Target, a BON domain-containing protein from unclassified Acidobacteriota: MSARRTGALLAAGVALLLMPGTAPAQSGAPPCKDALITRIVEARLAADREIGQFRIDVTTSDCVVTLRGCVESREQAKKAKELAKRLIKVKVKNELKVCTIAPRKPGTRSHRS

Starting nanobody, numbered sequentially along the chain: EVQLVESGGGLVQPGGSLTLSCAASGFTISGYYLAWYRQAPGKKRELVAGVYTSLTLHYMDSVKGRFTISRDNAKNSVYLQMNSLRAEDTAVYYCAADNVLRYDFDYWGQGTLVTVSS

The predicted pose of the binder on its target:
Amino acid sequence: MSARRTGALLAAGVALLLMPGTAPAQSGAPPCKDALITRIVEARLAADREIGQFRIDVTTSDCVVTLRGCVESREQAKKAKELAKRLIKVKVKNELKVCTIAPRKPGTRSHRS
Amino acid sequence: EVQLVESGGGLVQPGGSLTLSCAASGFTISGYYLAWYRQAPGKKRELVAGVYTSLTLHYMDSVKGRFTISRDNAKNSVYLQMNSLRAEDTAVYYCAADNVLRYDFDYWGQGTLVTVSS
């Protein structure tokens, strides 16, 4: 059985770019995979020993990531934004708040210490 | 010009191991979500494992603890180490690269057959 080249060379996307009579970028195809971006950022935040303890809500819309929830210091809020920005080149809106008692994730793989 | 070239498939006995490799050319994998999918005869293609940079994003439940996805940016390659193979792991395995920021630049390999049989 002979190996075949990837189907990623399907010119369907290129064909959409070749329709000059209309605004071709308005075919409804999203510019970013927002759901995948959310999963990537969630995984990065969860992997950090300090930030991963907090329940941070991550949403992505039109390539813009928004972080919401509570952390316990301004440095932690800044760090969470930095972790996301360094990982993937998208705009990150930091809506984290400094809360006296920030909710912790239940059952993290690390013990309470 | 862009290629994903899979290798390492073959016939193996239950309990055995295989390493699948996927070498990319024509683009740099460092900015891509890399994944292995598999499709057994008569079944839908299913996501086996995925990685973005050094972050493992997914293992399907039936392969956790047995399969490990990894990447080597210097060799522009992604790997799937498959241990403790079972008959139900028999499938064509596909490598995929997904440009997270641009929907129309997803790449797929042609697949490599893994057969687990006595």
């Amino acid at each position: 059985m002979s190996a075949r080249r990837t189907g990623a060379l399907l010119a369907a996307g290129v064909a959409l770019l070749l329709m000059p009579g209309t605004a071709p970028a308005q075919s409804g195809a999203p510019p970013c995979k927002d759901a995948l971006i959310t999963r990537i950022v969630e995984a990065r935040l969860a992997a950090d020993r300090e930030i991963g303890q907090f329940r941070i809500d991550v949403t992505t819309s039109d390539c813009v990531v928004t972080l919401r929830g509570c952390v316990e210091s301004r440095e932690q809020a800044k760090k969470a934004k930095e972790l996301a920005k360094r990982l993937i080149k998208v705009k990150v809106k930091n809506e984290l708040k400094v809360c006296t008692i920030a909710p912790r994730k239940p059952g993290t793989r690390s013990h309470r210490s | 010009e862009v290629q994903l070239v899979e290798s390492g498939g073959g016939l193996v006995q239950p309990g055995g191991s295989l390493t699948l490799s996927c070498a990319a050319s024509g683009f740099t994998i460092s900015g891509y979500y890399l994944a292995w999918y598999r499709q057994a005869p008569g079944k839908k293609r299913e996501l086996v494992a995925g990685v973005y940079t050094s972050l493992t994003l997914h293992y399907m439940d039936s392969v956790k603890g047995r399969f490990t996805i990894s990447r080597d940016n210097a060799k522009n390659s992604v790997y799937l180490q498959m241990n403790s193979l079972r008959a139900e792991d028999t499938a064509v395995y596909y490598c995929a690269a997904d440009n997270v920021l641009r929907y129309d630049f997803d790449y797929w390999g042609q697949g490599t057959l893994v057969t687990v049989s006595s």

All structures and binding effects here are computed predictions, not experimental findings.

Problem: The starting nanobody is the first parent sequence, the best design so far. What does Tyr52Met/Leu101Trp, in CDR2 and CDR3, do to it?

Solution: The variant is predicted to bind far worse, with no reliable pose. In the parent sequence, Tyr52 rests on target Ile40 and Leu87, and Leu101 on target Ile88. Both replacements are hydrophobic, so shape probably matters on this nonpolar patch.

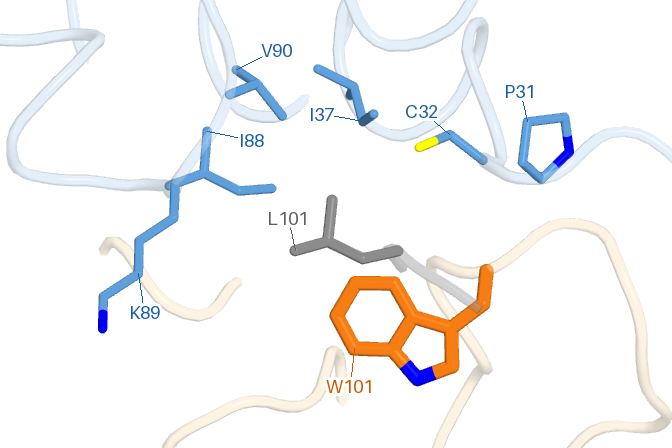
Leu101Trp overlaid on the parent pose near target Ile37 and Ile88, with the old side chain gray, the new one orange and target residues blue. Only one of the repeated predictions is pictured each time, with dashes for its possible hydrogen bonds; the text follows the consensus of the predictions, so the two can differ.

Problem: How does Tyr52Trp/Asp106Trp fare?

Solution: It is predicted to bind far worse and cannot be placed with confidence. Tryptophan may be too bulky for the site on target Ile40 and Leu87, and it cannot reproduce the salt bridge from CDR3's Asp106 to target Lys33.

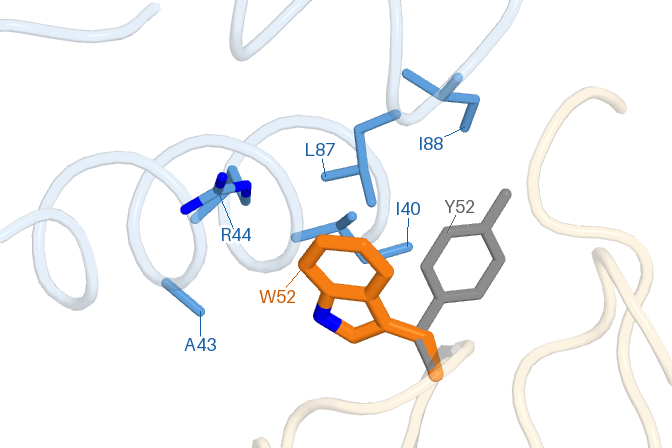
Tyr52Trp overlaid on the parent pose beside target Ile40 and Leu87.

Problem: What follows from Leu55Ile/Thr56Pro/Tyr103Pro?

Solution: Predicted binding is worse, and the pose is uncertain. In the parent sequence, Leu55 lies against target Ala43, Arg44 and Leu87, Tyr103 lies against target Lys33, and Thr56 has no lasting contact. Altered branching or proline's backbone restrictions could disturb either loop.

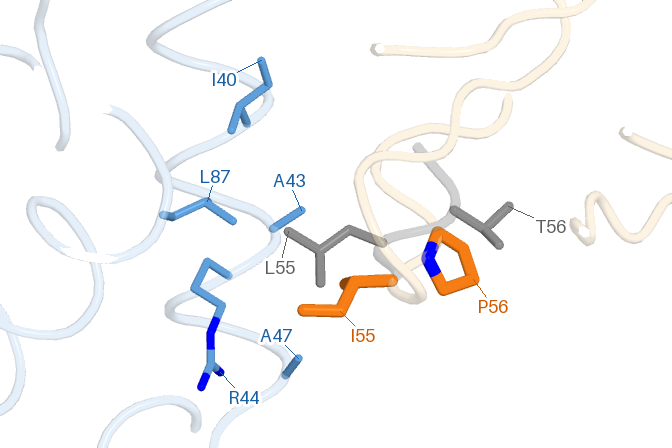
Leu55Ile/Thr56Pro near target Ala43, Arg44 and Leu87.

Problem: What does Asp98Phe/Val100Pro/Arg102Ser, all in CDR3, do?

Solution: This variant is predicted to bind better and becomes the parent sequence. Phe98 gives up a salt bridge and only grazes target Lys33, but binder Asn99 and Ser102 gain backbone hydrogen bonds to that lysine. Pro100 keeps valine's backbone bond to it and its packing on target Leu36, Ile40 and Ile88, though not Ile37. Proline may hold the loop in a helpful shape, but the step does not isolate it.

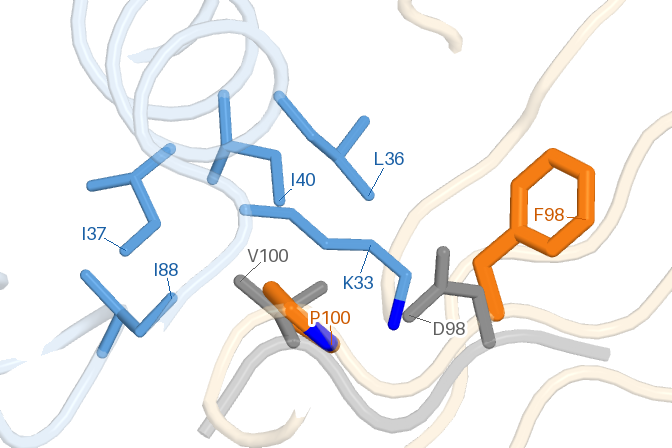
Asp98Phe/Val100Pro with target Lys33, Leu36, Ile40 and Ile88.

Problem: How does Tyr33His/Ser102Tyr/Asp104Glu compare with the new parent sequence?

Solution: It is predicted to bind far worse, without a dependable pose. Histidine in CDR1 may cover target Leu36 less well than Tyr33 does, and a ring replacing Ser102 may crowd the loop near target Lys33. Binder Asp104 has only glancing contacts to lose.

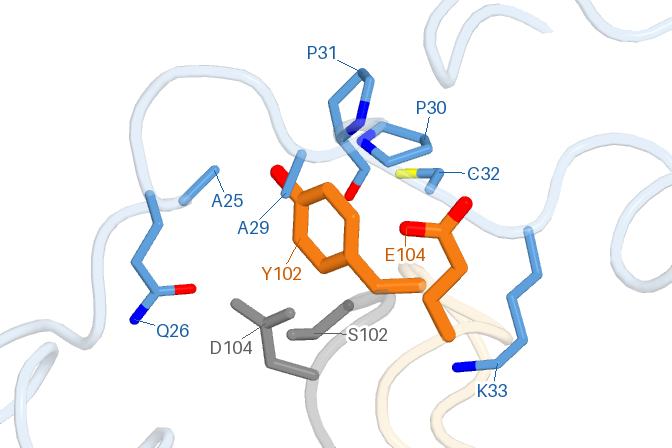
Ser102Tyr/Asp104Glu overlaid on the parent pose near target Gln26, Pro31 and Lys33.

Problem: What is the effect of Pro100Tyr/Tyr107Gln in CDR3?

Solution: The pair is predicted to bind worse. Tyr100 keeps proline's contacts, reaches target Ile37 and hydrogen-bonds to the backbone of target Lys89. However, the pose moves and binder Leu101 leaves target Ile88, so the larger ring may gain contacts at its neighbor's expense. Position 107 has no steady contact before or after.

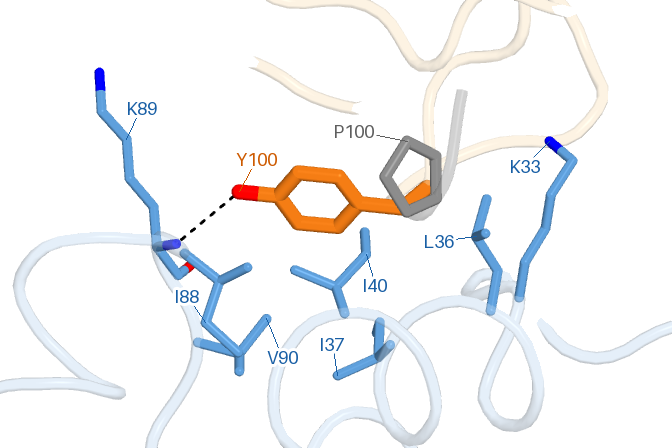
Pro100Tyr among target Ile37, Ile88 and Lys89.

Problem: Where does His58Tyr/Ser102Arg/Asp106Asn lead?

Solution: Predicted binding is about the same, so the parent sequence stays. Asn106 replaces the salt bridge to target Lys33 with a hydrogen bond. In a shifted pose, binder Arg102 and Tyr103 gain backbone bonds to target Pro31, while position 58 in CDR2 still has no regular partner. Gains and losses may cancel.

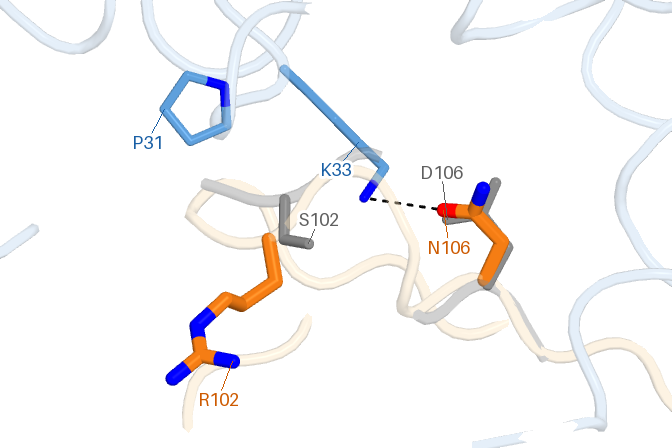
Ser102Arg/Asp106Asn near target Pro31 and Lys33, with the parent overlaid on the new pose.

Problem: What about Asn99Asp/Ser102Arg?

Solution: The result is predicted to bind better, and both substitutions carry forward. Both positions keep their backbone hydrogen bonds to target Lys33, and the pose adjusts so that the backbone of binder Tyr103 joins in. A negative charge near the lysine may help, though its share cannot be separated from the arginine's.

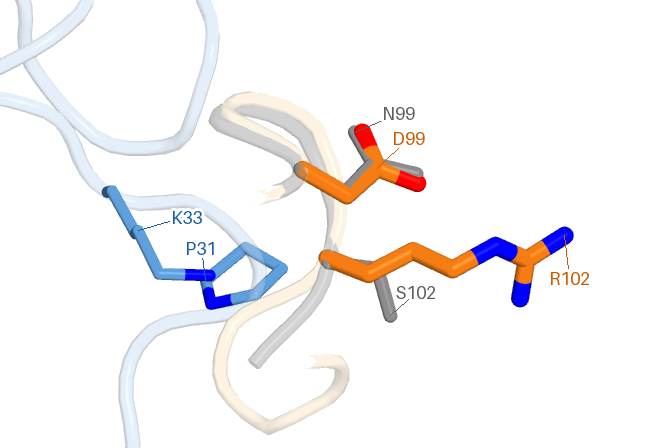
Asn99Asp/Ser102Arg near target Pro31 and Lys33, with the parent overlaid on the new pose.

Problem: How does the design respond to Thr53Ser/Asp106Asn?

Solution: It is predicted to bind better, making this the parent sequence. In CDR2, the smaller Ser53 only brushes target Leu87, and Tyr52 loses a contact with target Ile88. Asn106 drops a backbone bond to target Thr6 and trades the salt bridge with target Lys33 for a hydrogen bond, while the backbone of binder Phe105 now bonds to that lysine too. Surrounding the lysine with polar groups may matter more than this particular charge pair.

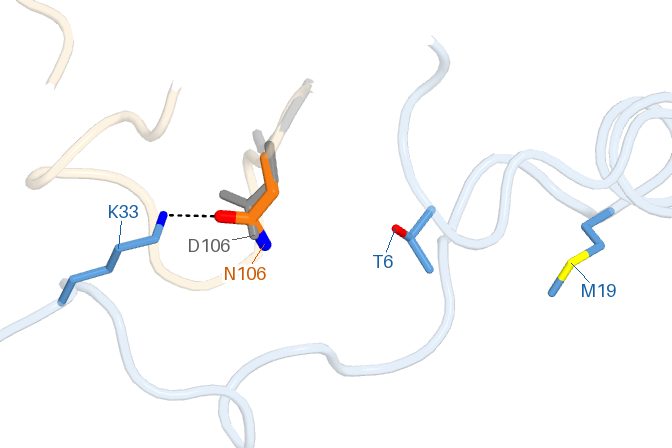
Asp106Asn with target Thr6 and Lys33.

Problem: What happens with Ser53Thr/Pro100Asn?

Solution: Binding is predicted to be far worse, and no clear pose emerges. Threonine at 53 is tolerated in earlier designs, so suspicion falls on Asn100, a polar amide where proline meets target Leu36, Ile40 and Ile88.

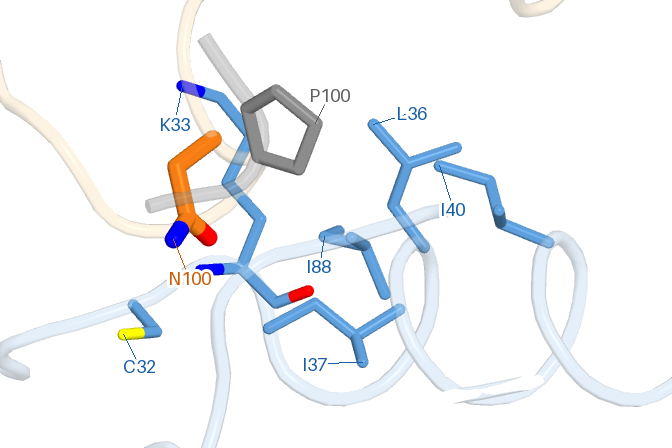
Pro100Asn overlaid on the parent pose among target Leu36, Ile40 and Ile88.

Problem: How does Leu57Asp/Asn106Ser/Tyr107Asn perform?

Solution: This variant is predicted to bind far worse, and its placement is unresolved. A charge replaces the CDR2 leucine that covers target Ile40, probably a poor match. The shorter Ser106 and Asn107 may also miss their predecessors' target partners, Lys33 and Arg5 respectively.

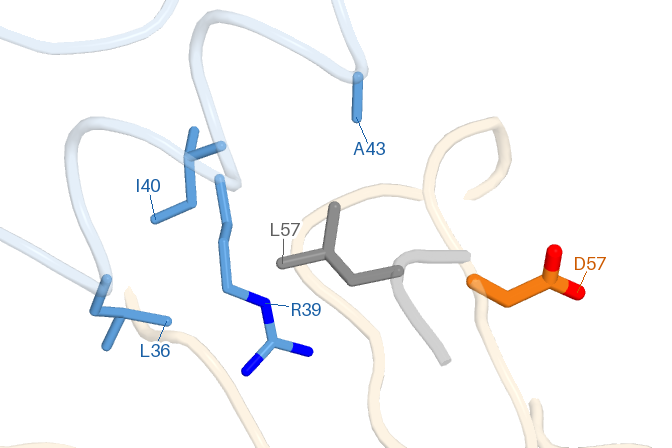
Leu57Asp overlaid on the parent pose near target Arg39 and Ile40.

Problem: What comes of Leu101Ile/Arg102Val/Tyr103Gln in mid-CDR3?

Solution: Far worse binding is predicted. Ile101 still touches target Ile88 and adds Val90, Val102 keeps the backbone bond to target Lys33, and Gln103 bonds to the target backbone at Pro31 and Cys32. But the pose shifts, and the binder backbone at 103 and 105 releases Lys33, a plausible source of the loss.

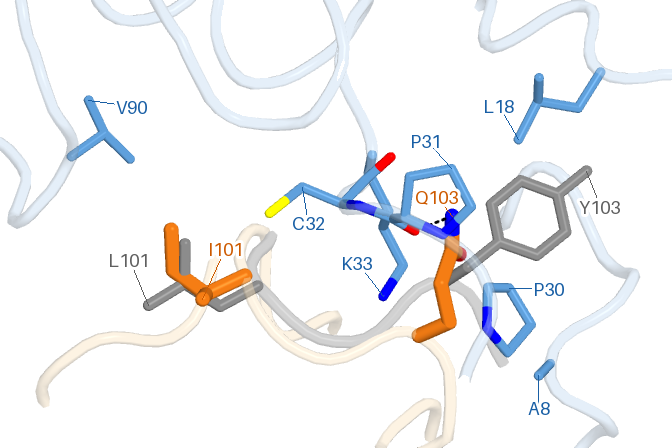
Leu101Ile/Tyr103Gln near target Pro31, Lys33 and Val90, with the parent overlaid on the new pose.

Problem: What does Pro100Glu/Leu101Gln do?

Solution: It is predicted to bind far worse, with no trustworthy pose. Together the original residues cover target Leu36, Ile40 and Ile88. Burying charged or polar groups there would likely strip them of water without supplying new partners.

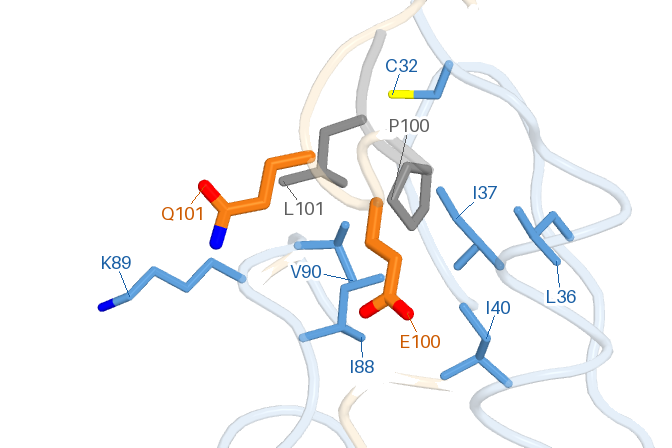
Pro100Glu/Leu101Gln overlaid on the parent pose by target Leu36, Ile40 and Ile88.

Problem: How does Tyr52Gly/Asn106Ile turn out?

Solution: The pair is predicted to bind far worse and finds no convincing pose. Glycine removes the ring lying on target Ile40 and Leu87, and isoleucine's side chain cannot hydrogen-bond to target Lys33. Either could be responsible.

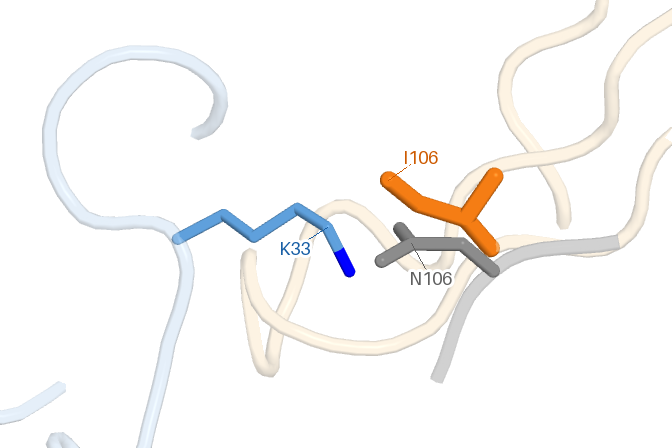
Asn106Ile overlaid on the parent pose beside target Lys33.

Problem: What is the outcome of Tyr33Ile/Pro100Ile/Phe105Tyr?

Solution: Predicted binding is far worse. In an altered pose, binder position 33 moves from target Leu36 to Leu18, positions 100 and 105 lose their backbone bonds to target Lys33, and Leu55 leaves target Ala43 and Arg44. New hydrogen bonds from binder Tyr52, Leu101 and Arg102 apparently do not compensate.

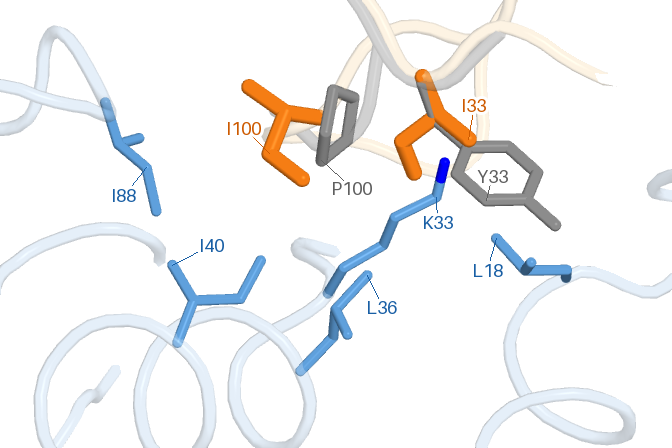
Tyr33Ile/Pro100Ile near target Leu18, Lys33 and Leu36, with the parent overlaid on the new pose.

Problem: How does Tyr52Val/Tyr103His compare?

Solution: It is predicted to bind far worse. Val52 still reaches target Ile40 and Leu87. His103 holds target Pro31 but loses Pro30, Cys32 and the backbone bond to Lys33, and binder Leu101 slips off target Ile88 as the pose changes. The smaller side chains may brace the loops less well.

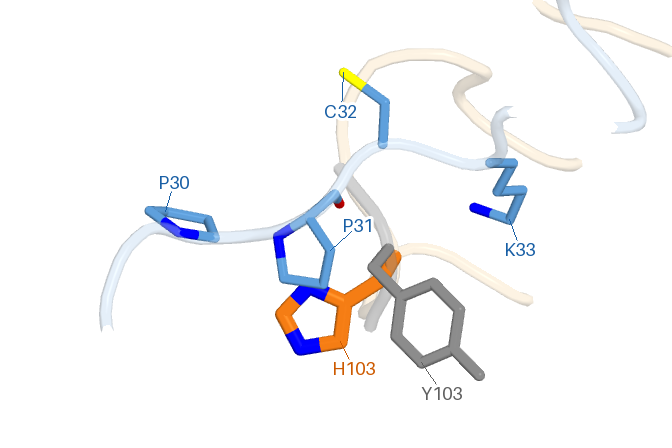
Tyr103His beside target Pro30, Pro31, Cys32 and Lys33.

Problem: What results from Pro100Val/Tyr103Pro?

Solution: This step is predicted to make binding far worse. Val100 keeps its backbone bond but exchanges target Ile40 and Ile88 for Ile37. Pro103 rests on target Pro31 instead of Pro30 and Cys32. Binder Arg102 and Phe105 lose their backbone bonds to target Lys33, suggesting a distorted loop.

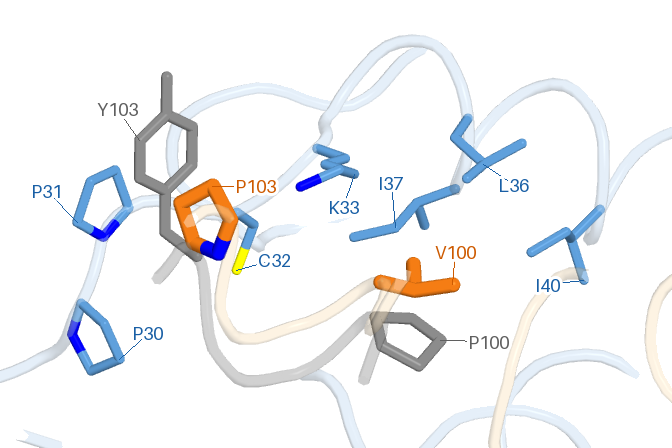
Pro100Val/Tyr103Pro with target Pro31, Lys33, Ile37 and Ile40.

Problem: What effect does Leu57Ile/Asp99Ala have?

Solution: The variant is predicted to bind far worse. Ile57 loses target Ile40 and, as the pose moves, binder Leu55 loses target Ala43 and Leu87, although binder Tyr33, Tyr52 and Thr56 gain packing. Ala99 keeps the backbone bond to target Lys33 but lacks a charge. Changed branching, lost attraction or both may be the cause.

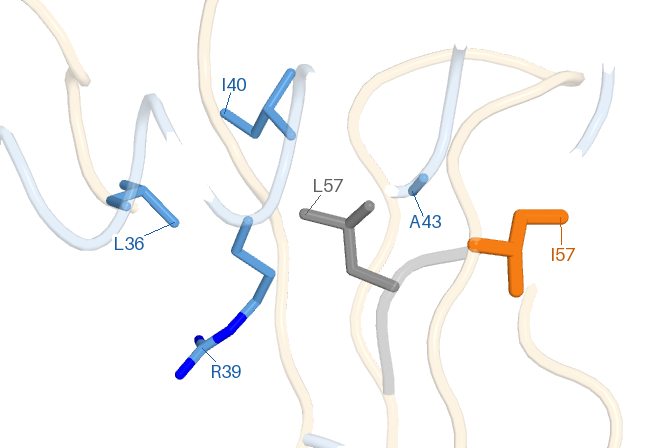
Leu57Ile near target Leu36, Ile40 and Ala43.

The best design overall carries Thr53Ser/Asp98Phe/Asn99Asp/Val100Pro/Asp106Asn: EVQLVESGGGLVQPGGSLTLSCAASGFTISGYYLAWYRQAPGKKRELVAGVYSSLTLHYMDSVKGRFTISRDNAKNSVYLQMNSLRAEDTAVYYCAAFDPLRYDFNYWGQGTLVTVSS

It is predicted to bind far better than the starting nanobody, with moderate confidence in the modelled interface.

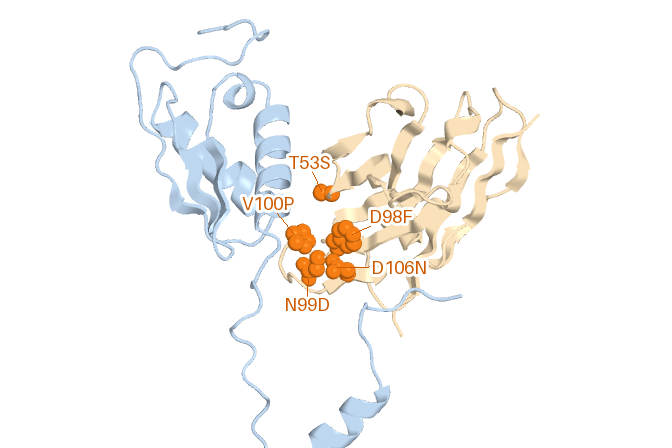
The final complex, with the target pale blue, the binder pale orange and the substituted side chains as orange spheres.

The predictions favor a CDR3 that surrounds target Lys33 with hydrogen bonds, from the binder backbone at 99, 100, 102, 103 and 105 and the side chain of Asn106, with Phe98 packed alongside. They also favor nonpolar cover for the target's helices and adjoining loop: binder Tyr33 on Leu36, Tyr52 on Ile40 and Leu87, Leu55 on Ala43, Arg44 and Leu87, Leu57 on Ile40, Pro100 on Leu36, Ile40 and Ile88, and Leu101 on Ile88. Binder Tyr103 adds an aromatic ring against target Pro30 and Cys32.

Every step combines substitutions, so preferences at single positions are inferences. With that caution, the predictions favor keeping tyrosine at binder positions 33, 52 and 103, leucine at 55, 57 and 101, and a compact, rigid proline at 100. They argue against polar or charged side chains at 57, 100 and 101, and against substitutions that add contacts elsewhere while loosening the loop around target Lys33.